User: What sort of surface does this nanobody have to cover? The target is a DUF4347 domain-containing protein from Eubacteriales, possibly just one domain of it.
Target sequence: MDADDAFVSNISRRTDVDTNGYLDVIAHGTPNGIQITHNGQHMTVDHRTASRLIQNSDGYNGQTIRLWSCNTGALDNGFAQNLANKLNVEVYAPTNYLWSTPNGNYFVAGMNNRETFKLFSPRGN
Starting nanobody: QVQLQESGGGLVQPGGSLRLSCAASGSTDIPSLMGWYRQPPGKQREWVATIFSDGTAYYADSVKGRFAISRDNAKNTVYLQMNDLKPEDTAVYYCNALLRAIASWGQGTQVTVSS

The two are predicted to dock like this:
């Protein structure tokens, strides 16, 4: 993750940390994956790898996950839903681009409209 | 998996200094960023400073020129040098880190600035 990544820097300045007990995941995203850095290289991982990373986190104990990650909630059967199913927990994810500002504000928006974080509940599959 | 432990908090008079430390353990990987937030009495947690693994640092306007964040990647430790402390700096200070996209938090250390 580059030092000049304005998105990550802006999201790290938000004021709503820990108010709802979420596990926060902060990464560049796509409808089907998130980008991580491993051994100095960026790689996109799917929900299976992401679930392993989350399950191995000391701070994780089955709480709701909040994805600060563009487009991870854009598809009904995309990354957020698959992650919710895999972990059997609720997942909040933005349905479009996640825009952020230097003062810690954020919003979700597409070309023509404001959108939002969407809650994905595990399906009883 | 990273575990974060803060230390260095305490009671100090206005104009004094403290140095906070936060050690990350449980992983050989270096977090992409580490930082400090604080929660003043009766207020929401607010951002203080962030430092990336390459040493690039950012500060909240309220602490610029008084606080300095640094990190020792060999020890996986982030520091917050707090100078010219004021009563409004009184808060619980929390360390955080971002490792493989997952944000982790320490338990916090109390800083009290009072005469």
């Amino acid at each position: 993750m580059d030092a000049d990544d304005a998105f990550v820097s802006n999201i790290s300045r938000r004021t709503d940390v820990d108010t709802n007990g979420y596990l926060d995941v902060i990464a560049h995203g796509t409808p089907n994956g998130i980008q991580i850095t491993h051994n100095g290289q960026h790689m996109t991982v799917d929900h299976r790898t992401a679930s392993r990373l989350i399950q191995n986190s000391d701070g994780y104990n089955g709480q709701t996950i909040r994805l600060w990650s563009c487009n991870t909630g854009a598809l009904d059967n995309g990354f957020a839903q698959n992650l919710a199913n895999k972990l059997n927990v609720e997942v909040y994810a933005p349905t479009n681009y996640l825009w952020s500002t230097p003062n810690g504000n954020y919003f979700v928006a597409g070309m023509n409209n404001r959108e939002t974080f969407k809650l994905f509940s595990p399906r009883g599959n | 998996q990273v575990q974060l432990q803060e230390s260095g908090g305490g009671l100090v008079q206005p104009g004094g200094s403290l140095r906070l430390s936060c050690a990350a353990s449980g992983s050989t990987d270096i977090p992409s960023l580490m930082g400090w937030y604080r929660q003043p009495p009766g207020k929401q947690r607010e951002w203080v400073a962030t430092i990336f693994s390459d040493g690039t640092a950012y500060y909240a306007d309220s602490v610029k020129g008084r606080f300095a964040i640094s990190r020792d990647n060999a020890k996986n430790t982030v520091y917050l040098q707090m100078n010219d402390l004021k009563p409004e700096d009184t808060a619980v200070y929390y360390c955080n880190a971002l490792l493989r996209a997952i944000a982790s938090w320490g338990q916090g250390t109390q800083v009290t600035v009072s005469s």

Advisor: A mixed one, numbering each chain sequentially as shown. On the target, helical residues D2, A3, V8, S9, I11, S12 and R13 lie near a second helical stretch, L53, I54 and N56. Strands add L23 to A27 and I36 to H38, and loops supply R14, V17, N39, S57 and D58. So there are greasy patches from V8, I26, L53 and I54, positive charge at R13 and R14, and negative charge at D2, D24 and D58. Everything here, structures and rankings alike, comes from computer prediction; no assay has measured any of it. The starting design, our first incumbent, has no reliably predicted pose, so its individual contacts are unknown.

User: Take the first mutant: D29->N in the binder's CDR1 with I102->N in its CDR3. What happens?

Advisor: Neither old residue can be assigned a target contact. The double mutant is expected to be a weaker binder, so the incumbent stays. Its own pose is uncertain too. Asparagine at 102 trades a greasy side chain for a polar one, which may cost nonpolar contact, but the pair cannot be separated.

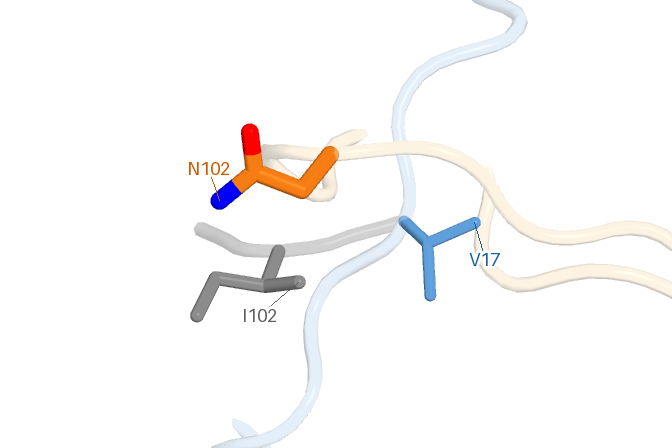
Close-up of I102->N near target residue V17, with the old binder laid onto the new pose; the old side chain is gray, the new one orange and the target blue. In every panel, a dashed line is a polar contact in that particular model; some don't hold up in repeat predictions, and the text doesn't count them.

User: And D29->T alone, again in CDR1?

Advisor: What D29 touches is still unknown. This mutant ranks lower in silico, and the incumbent is retained. With a single replacement, the predicted loss belongs to threonine at 29. Threonine removes the negative charge, but no dependable contacts appear before or after, so the cause stays open.

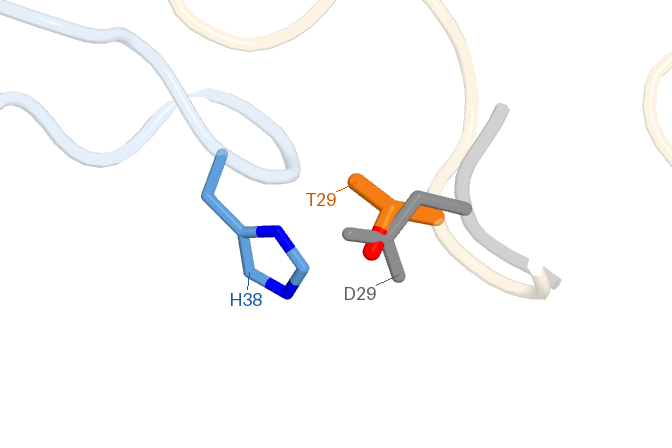
Close-up of D29->T, with target residue H38 drawn.

User: Next is L33->N in CDR1 together with I102->V in CDR3. Does a gentler change at 102 help?

Advisor: The starting contacts of L33 and I102 are equally unresolved. The mutant underperforms the incumbent in silico and is dropped. Valine keeps 102 nonpolar but is smaller than isoleucine, while asparagine makes 33 polar. Either could contribute, and without a trustworthy pose neither can be blamed.

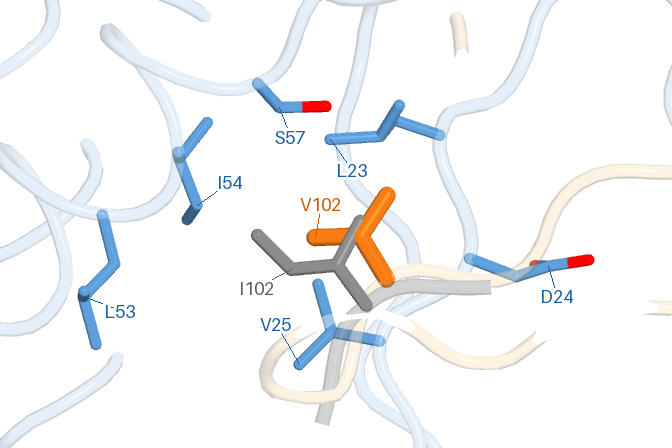
Close-up of I102->V, with target residues L23, D24, V25, L53, I54 and S57 drawn.

User: What about S32->G in CDR1 plus Y58->I in CDR2?

Advisor: No contact can be assigned to S32 or Y58 in the incumbent. These replacements are predicted to be harmful together, so the starting design remains in place. Isoleucine gives up tyrosine's polar hydroxyl, which may matter at 58, but glycine at 32 is equally suspect. The new pose is no clearer.

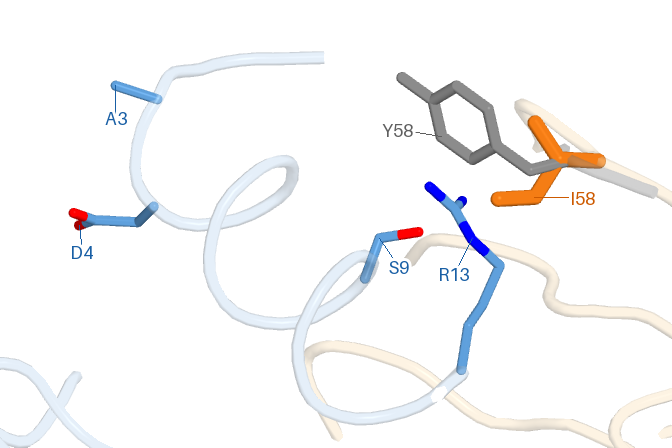
Close-up of Y58->I, with target residues A3, D4, S9 and R13 drawn.

User: Then Y58->N by itself, on the same starting design?

Advisor: The tyrosine still has no assignable partner. This mutant is expected to be a stronger binder, and it becomes the incumbent. A confident contact now appears: N58 hydrogen-bonds to the target's R13 and lies against it. A compact, polar amide plausibly suits that charged residue better than a bulky ring does.

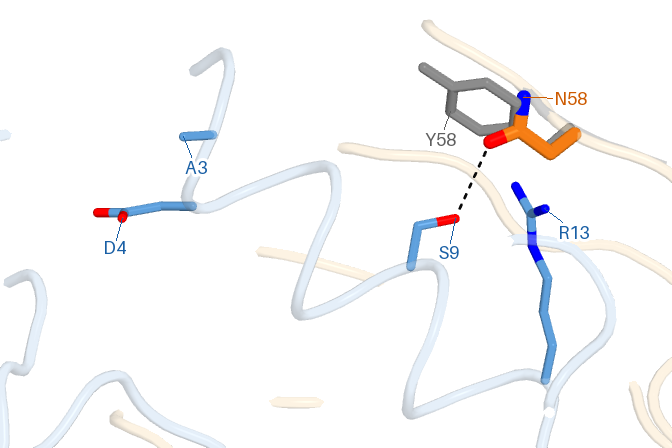
Close-up of Y58->N, with target residues A3, D4, S9 and R13 drawn.

User: Now, starting from N58, try T50->I and N58->S, both in CDR2.

Advisor: T50 has no steady target contact, whereas N58 holds R13. The mutant is predicted to be strongly harmful, so the N58 design stays. The predicted pose loses its certainty. Serine is polar but shorter than asparagine, so it may serve R13 less well; the bulkier, greasy isoleucine at 50 could also contribute.

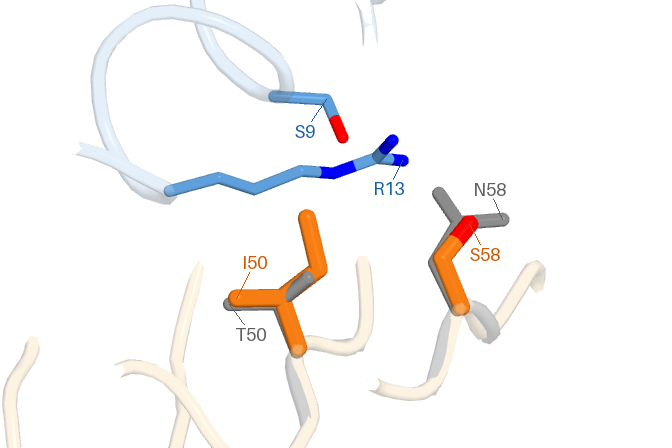
Close-up of N58->S and T50->I near target residues S9 and R13, with the mutant laid onto the earlier design's pose.

User: R100 is in CDR3. What does R100->I do alone?

Advisor: R100 rests against the target's L53. Replacing it is expected to reduce affinity by a large margin, and the incumbent holds. No dependable contact remains for I100. Isoleucine is nonpolar, as L53 is, so greasy character alone evidently doesn't secure this position; the contacts don't show why.

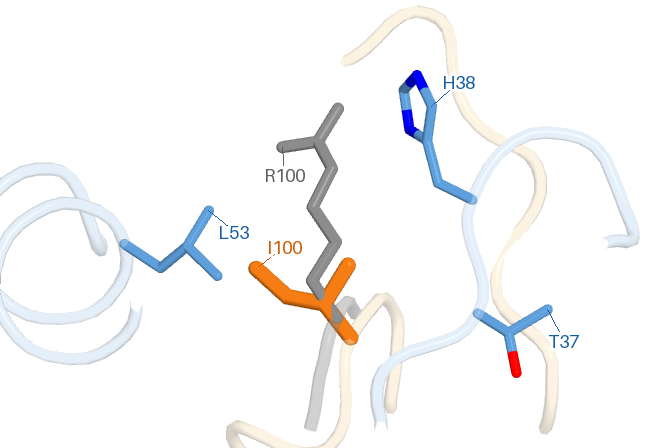
Close-up of R100->I, with target residues T37, H38 and L53 drawn.

User: How about N58->S again, this time with I102->Q in CDR3?

Advisor: N58 holds R13, and I102 nestles against L23, L53, I54 and S57 on the target. This mutant ranks far lower in silico, leaving the incumbent unchanged. Both sets of contacts become unreliable. Glutamine brings a polar amide to a largely nonpolar pocket, a likely handicap, though serine at 58 shares suspicion.

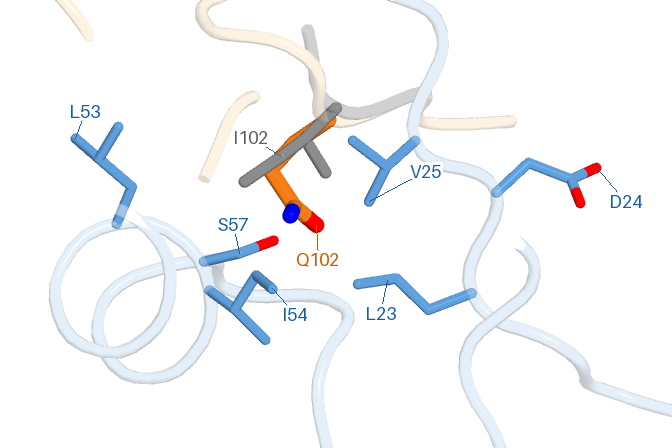
Close-up of I102->Q near target residues L23, D24, V25, L53, I54 and S57, with the mutant laid onto the earlier design's pose.

User: And N58->Y, which restores the original CDR2 residue, with I102->V?

Advisor: The same two anchors are at stake: N58 on R13, and I102 among L23, L53, I54 and S57. The pair greatly underperforms the incumbent in silico and goes no further. Neither new residue has a dependable contact. Tyrosine brings back the bulk at 58, and valine is slightly smaller at 102, but their shares can't be divided.

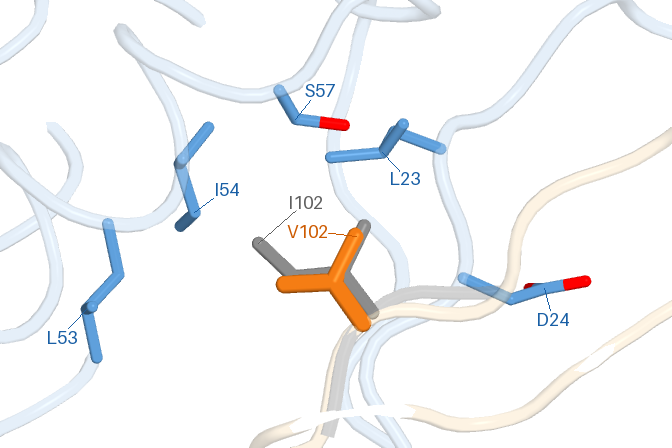
Close-up of I102->V, with target residues L23, D24, L53, I54 and S57 drawn.

User: Suppose only position 58 changes, N58->W?

Advisor: That puts the hydrogen bond and close contact with R13 at risk. The mutant is expected to be a much weaker binder, and N58 is kept. The confident pose disappears. Here the loss belongs to tryptophan alone: its large aromatic side chain probably can't replace a small amide beside R13.

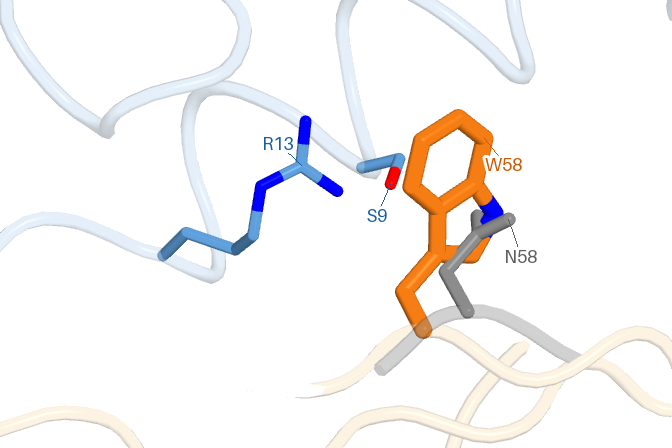
Close-up of N58->W, with target residues S9 and R13 drawn.

User: Next, D29->G in CDR1 and I102->T in CDR3.

Advisor: D29 only grazes the target's H38 and N39, while I102 is well seated against L23, L53, I54 and S57. Together the replacements are predicted to be severely harmful, so the incumbent survives. No trustworthy contacts remain at either position. Threonine is smaller and more polar than isoleucine, a plausible cost among nonpolar neighbors, but glycine's part is unknown.

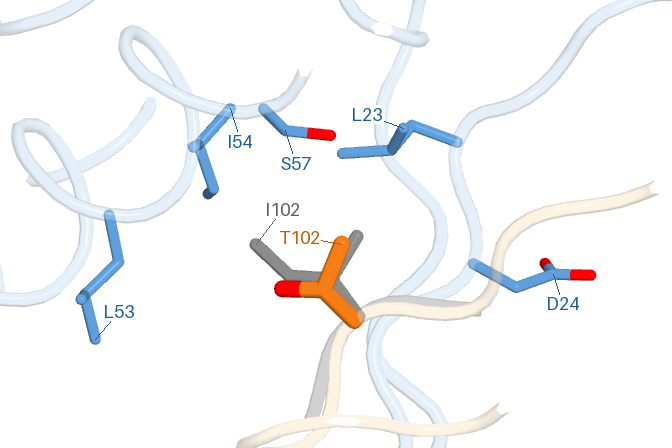
Close-up of I102->T near target residues L23, D24, L53, I54 and S57, with the mutant laid onto the earlier design's pose.

User: What if F52->L in CDR2 is joined by L98->P in CDR3?

Advisor: F52 lies along D5 and S9 of the target, and L98 against V8 and I26. This mutant is expected to reduce affinity sharply and is not carried forward. Its pose is unreliable. Leucine lacks phenylalanine's aromatic ring, and proline stiffens the backbone; either may disturb the fit, and nothing here isolates one.

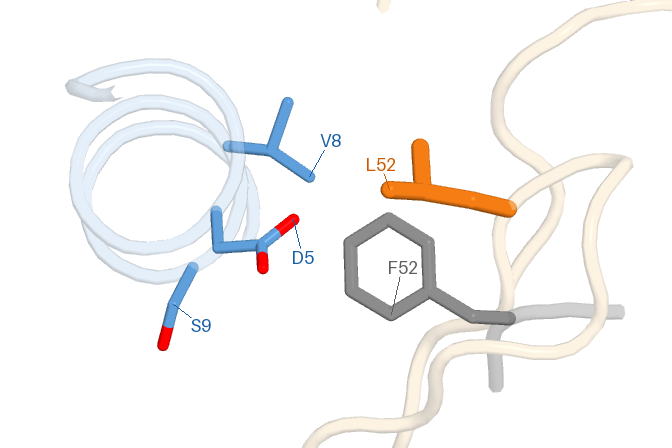
Close-up of F52->L, with target residues D5, V8 and S9 drawn.

User: Then L98->D with R100->Y, both in CDR3?

Advisor: L98 sits on V8 and I26, and R100 on L53. The mutant falls far below the incumbent in silico, which therefore stays. Neither replacement settles into a dependable contact. Aspartate would bring negative charge to two nonpolar target residues, a poor chemical match, although tyrosine at 100 may also hurt.

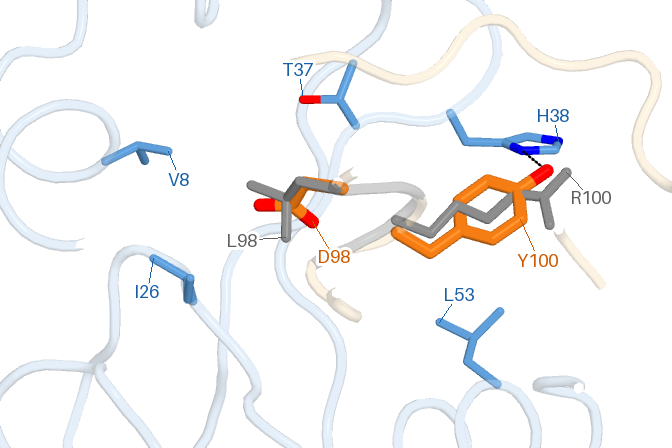
Close-up of R100->Y and L98->D, with target residues V8, I26, T37, H38 and L53 drawn.

User: A milder-looking pair in CDR3, then: R100->K and A101->G?

Advisor: R100 touches L53, while A101 forms a backbone-to-backbone hydrogen bond with I26. Even so, the pair is predicted to be greatly harmful, and the incumbent stands. The pose is no longer secure. Lysine keeps the positive charge, so loss of charge isn't the explanation; glycine's extra flexibility might matter, but the effects are tangled.

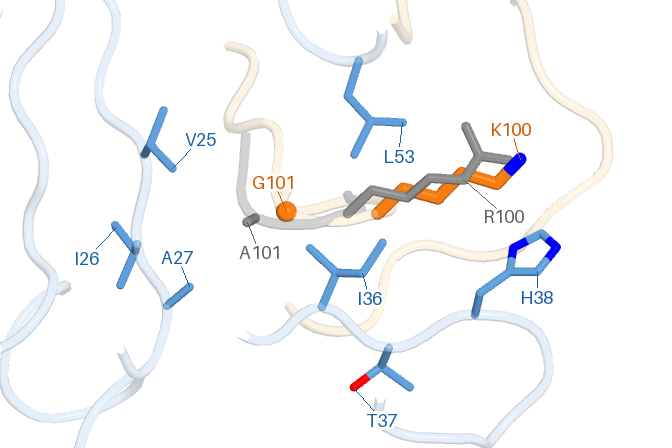
Close-up of A101->G and R100->K near target residues V25, I26, A27, I36, T37, H38 and L53, with the mutant laid onto the earlier design's pose.

User: Try leucine at two places: D29->L in CDR1 and R100->L in CDR3.

Advisor: D29 makes only slight contact with H38 and N39, and R100 leans on L53. This mutant is expected to be a far stronger binder and becomes the new incumbent. L29 now rests against H38, while L100 reaches both H38 and L53; F52 loses its contact with D5. The two nonpolar side chains may work together around H38, but neither can claim the gain alone.

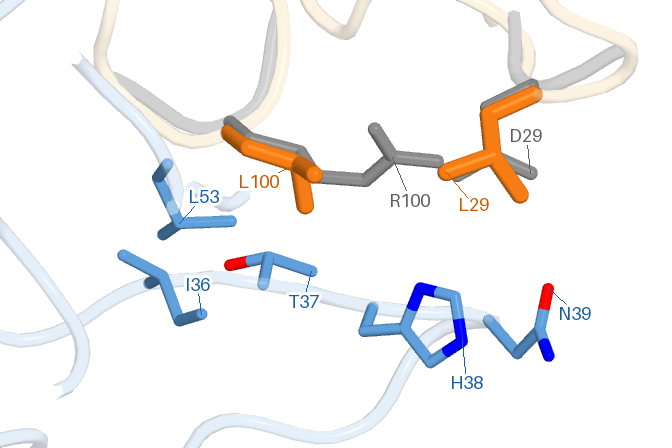
Close-up of R100->L and D29->L, with target residues I36, T37, H38, N39 and L53 drawn.

User: Building on that, what do L33->Y in CDR1 and A103->E in CDR3 do?

Advisor: L33 lightly brushes V8 and S12. A103 lies against D24 and bonds to it backbone to backbone. The mutant outperforms the incumbent in silico and replaces it. Y33 gains fuller contact with V8 and S12. E103 keeps the backbone bond, forms a salt bridge with R14 and touches I26. Elsewhere, the side chain of binder Y37 gains a hydrogen bond to R14's backbone, while W105 loses contact with T19. Opposite charges on E103 and R14 likely help, despite the nearby like charge of D24, but the pair shares the credit.

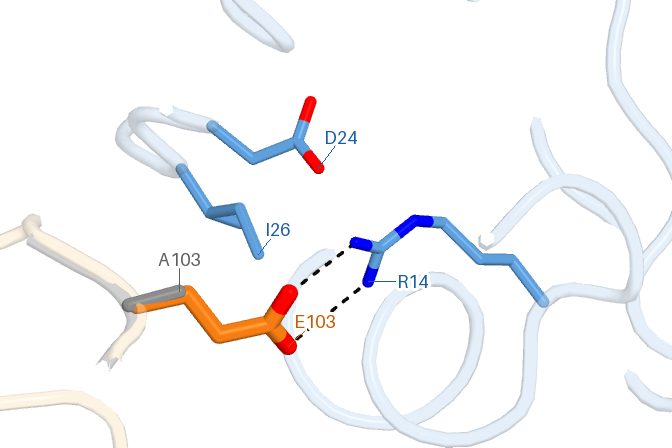
Close-up of A103->E, with target residues R14, D24 and I26 drawn.

User: Can L98->I in CDR3 be tolerated now?

Advisor: In this incumbent, L98 lies against I26. The replacement ranks lower in silico, so leucine remains. I98 still meets I26, and binder S32 even picks up a contact with M1. These contacts don't explain the predicted loss; a subtle difference in side-chain shape is possible.

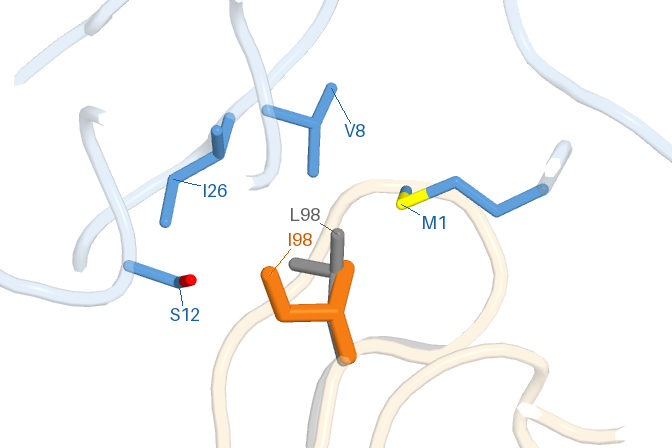
Close-up of L98->I, with target residues M1, V8, S12 and I26 drawn.

User: One more mutant: S53->R in CDR2 with A101->L in CDR3.

Advisor: S53 has no steady contact, and A101 bonds to I26 through its backbone. The mutant is expected to be a much weaker binder and is rejected. R53 makes only a glancing contact with M1. L101 keeps the backbone bond and adds contacts with A27 and I36, yet Q3 loses its hydrogen bond and contact with D58, and L29 loses H38. Leucine's added bulk may disturb the fit, but arginine is not cleared.

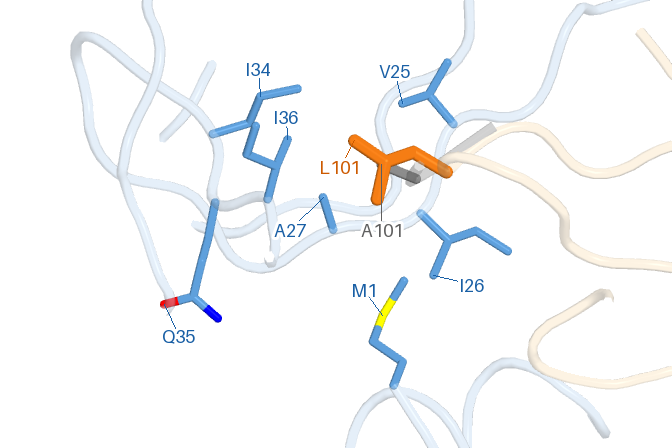
Close-up of A101->L, with target residues M1, V25, I26, A27, I34, Q35 and I36 drawn.

User: So which design is best overall?

Advisor: The mutant that added Y33 and E103 to the L29, N58 and L100 background. It is predicted to be a far stronger binder than the starting design, with a confident pose.
Final design: QVQLQESGGGLVQPGGSLRLSCAASGSTLIPSYMGWYRQPPGKQREWVATIFSDGTANYADSVKGRFAISRDNAKNTVYLQMNDLKPEDTAVYYCNALLLAIESWGQGTQVTVSS

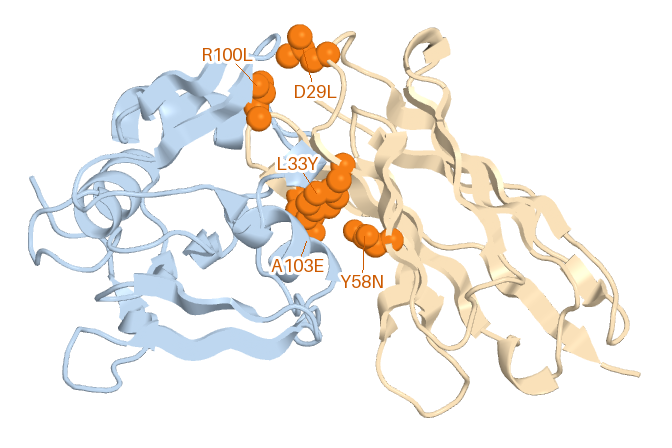
The whole final complex, with the target pale blue, the binder pale orange and the side chains that differ from the start shown as orange spheres.

User: What does this target want from a binder, then?

Advisor: The predictions favor a nonpolar core in CDR3. I102 fills the area around L23, L53, I54 and S57; every polar or smaller replacement tried there loses, though always with a partner change. L98 suits I26: isoleucine alone is worse, and proline and aspartate fail in pairs. Small A101 supplies a backbone bond to I26, and both pairs that alter it fare badly.

Around H38, leucines at 29 and 100 are favored as a pair. Isoleucine at 100 fails alone in the earlier background, so "any greasy residue" is too broad a rule.

Near the charged residues, E103 pairs with R14, and Y33 covers V8 and S12; their separate contributions are unknown. At 58, a compact amide is favored over tyrosine and, by a wide margin, over tryptophan. Still, N58's contact with R13 is not among those listed for the final pose, so that explanation is less secure than the ranking. F52, lying against D2, A3 and S9, is best left alone, as is Q3, which hydrogen-bonds to D58.

What the predictions warn against is polar or charged side chains in the CDR3 core, bulk at 58 and, more tentatively, a larger residue at 101. Testing the paired replacements singly would show which ones matter.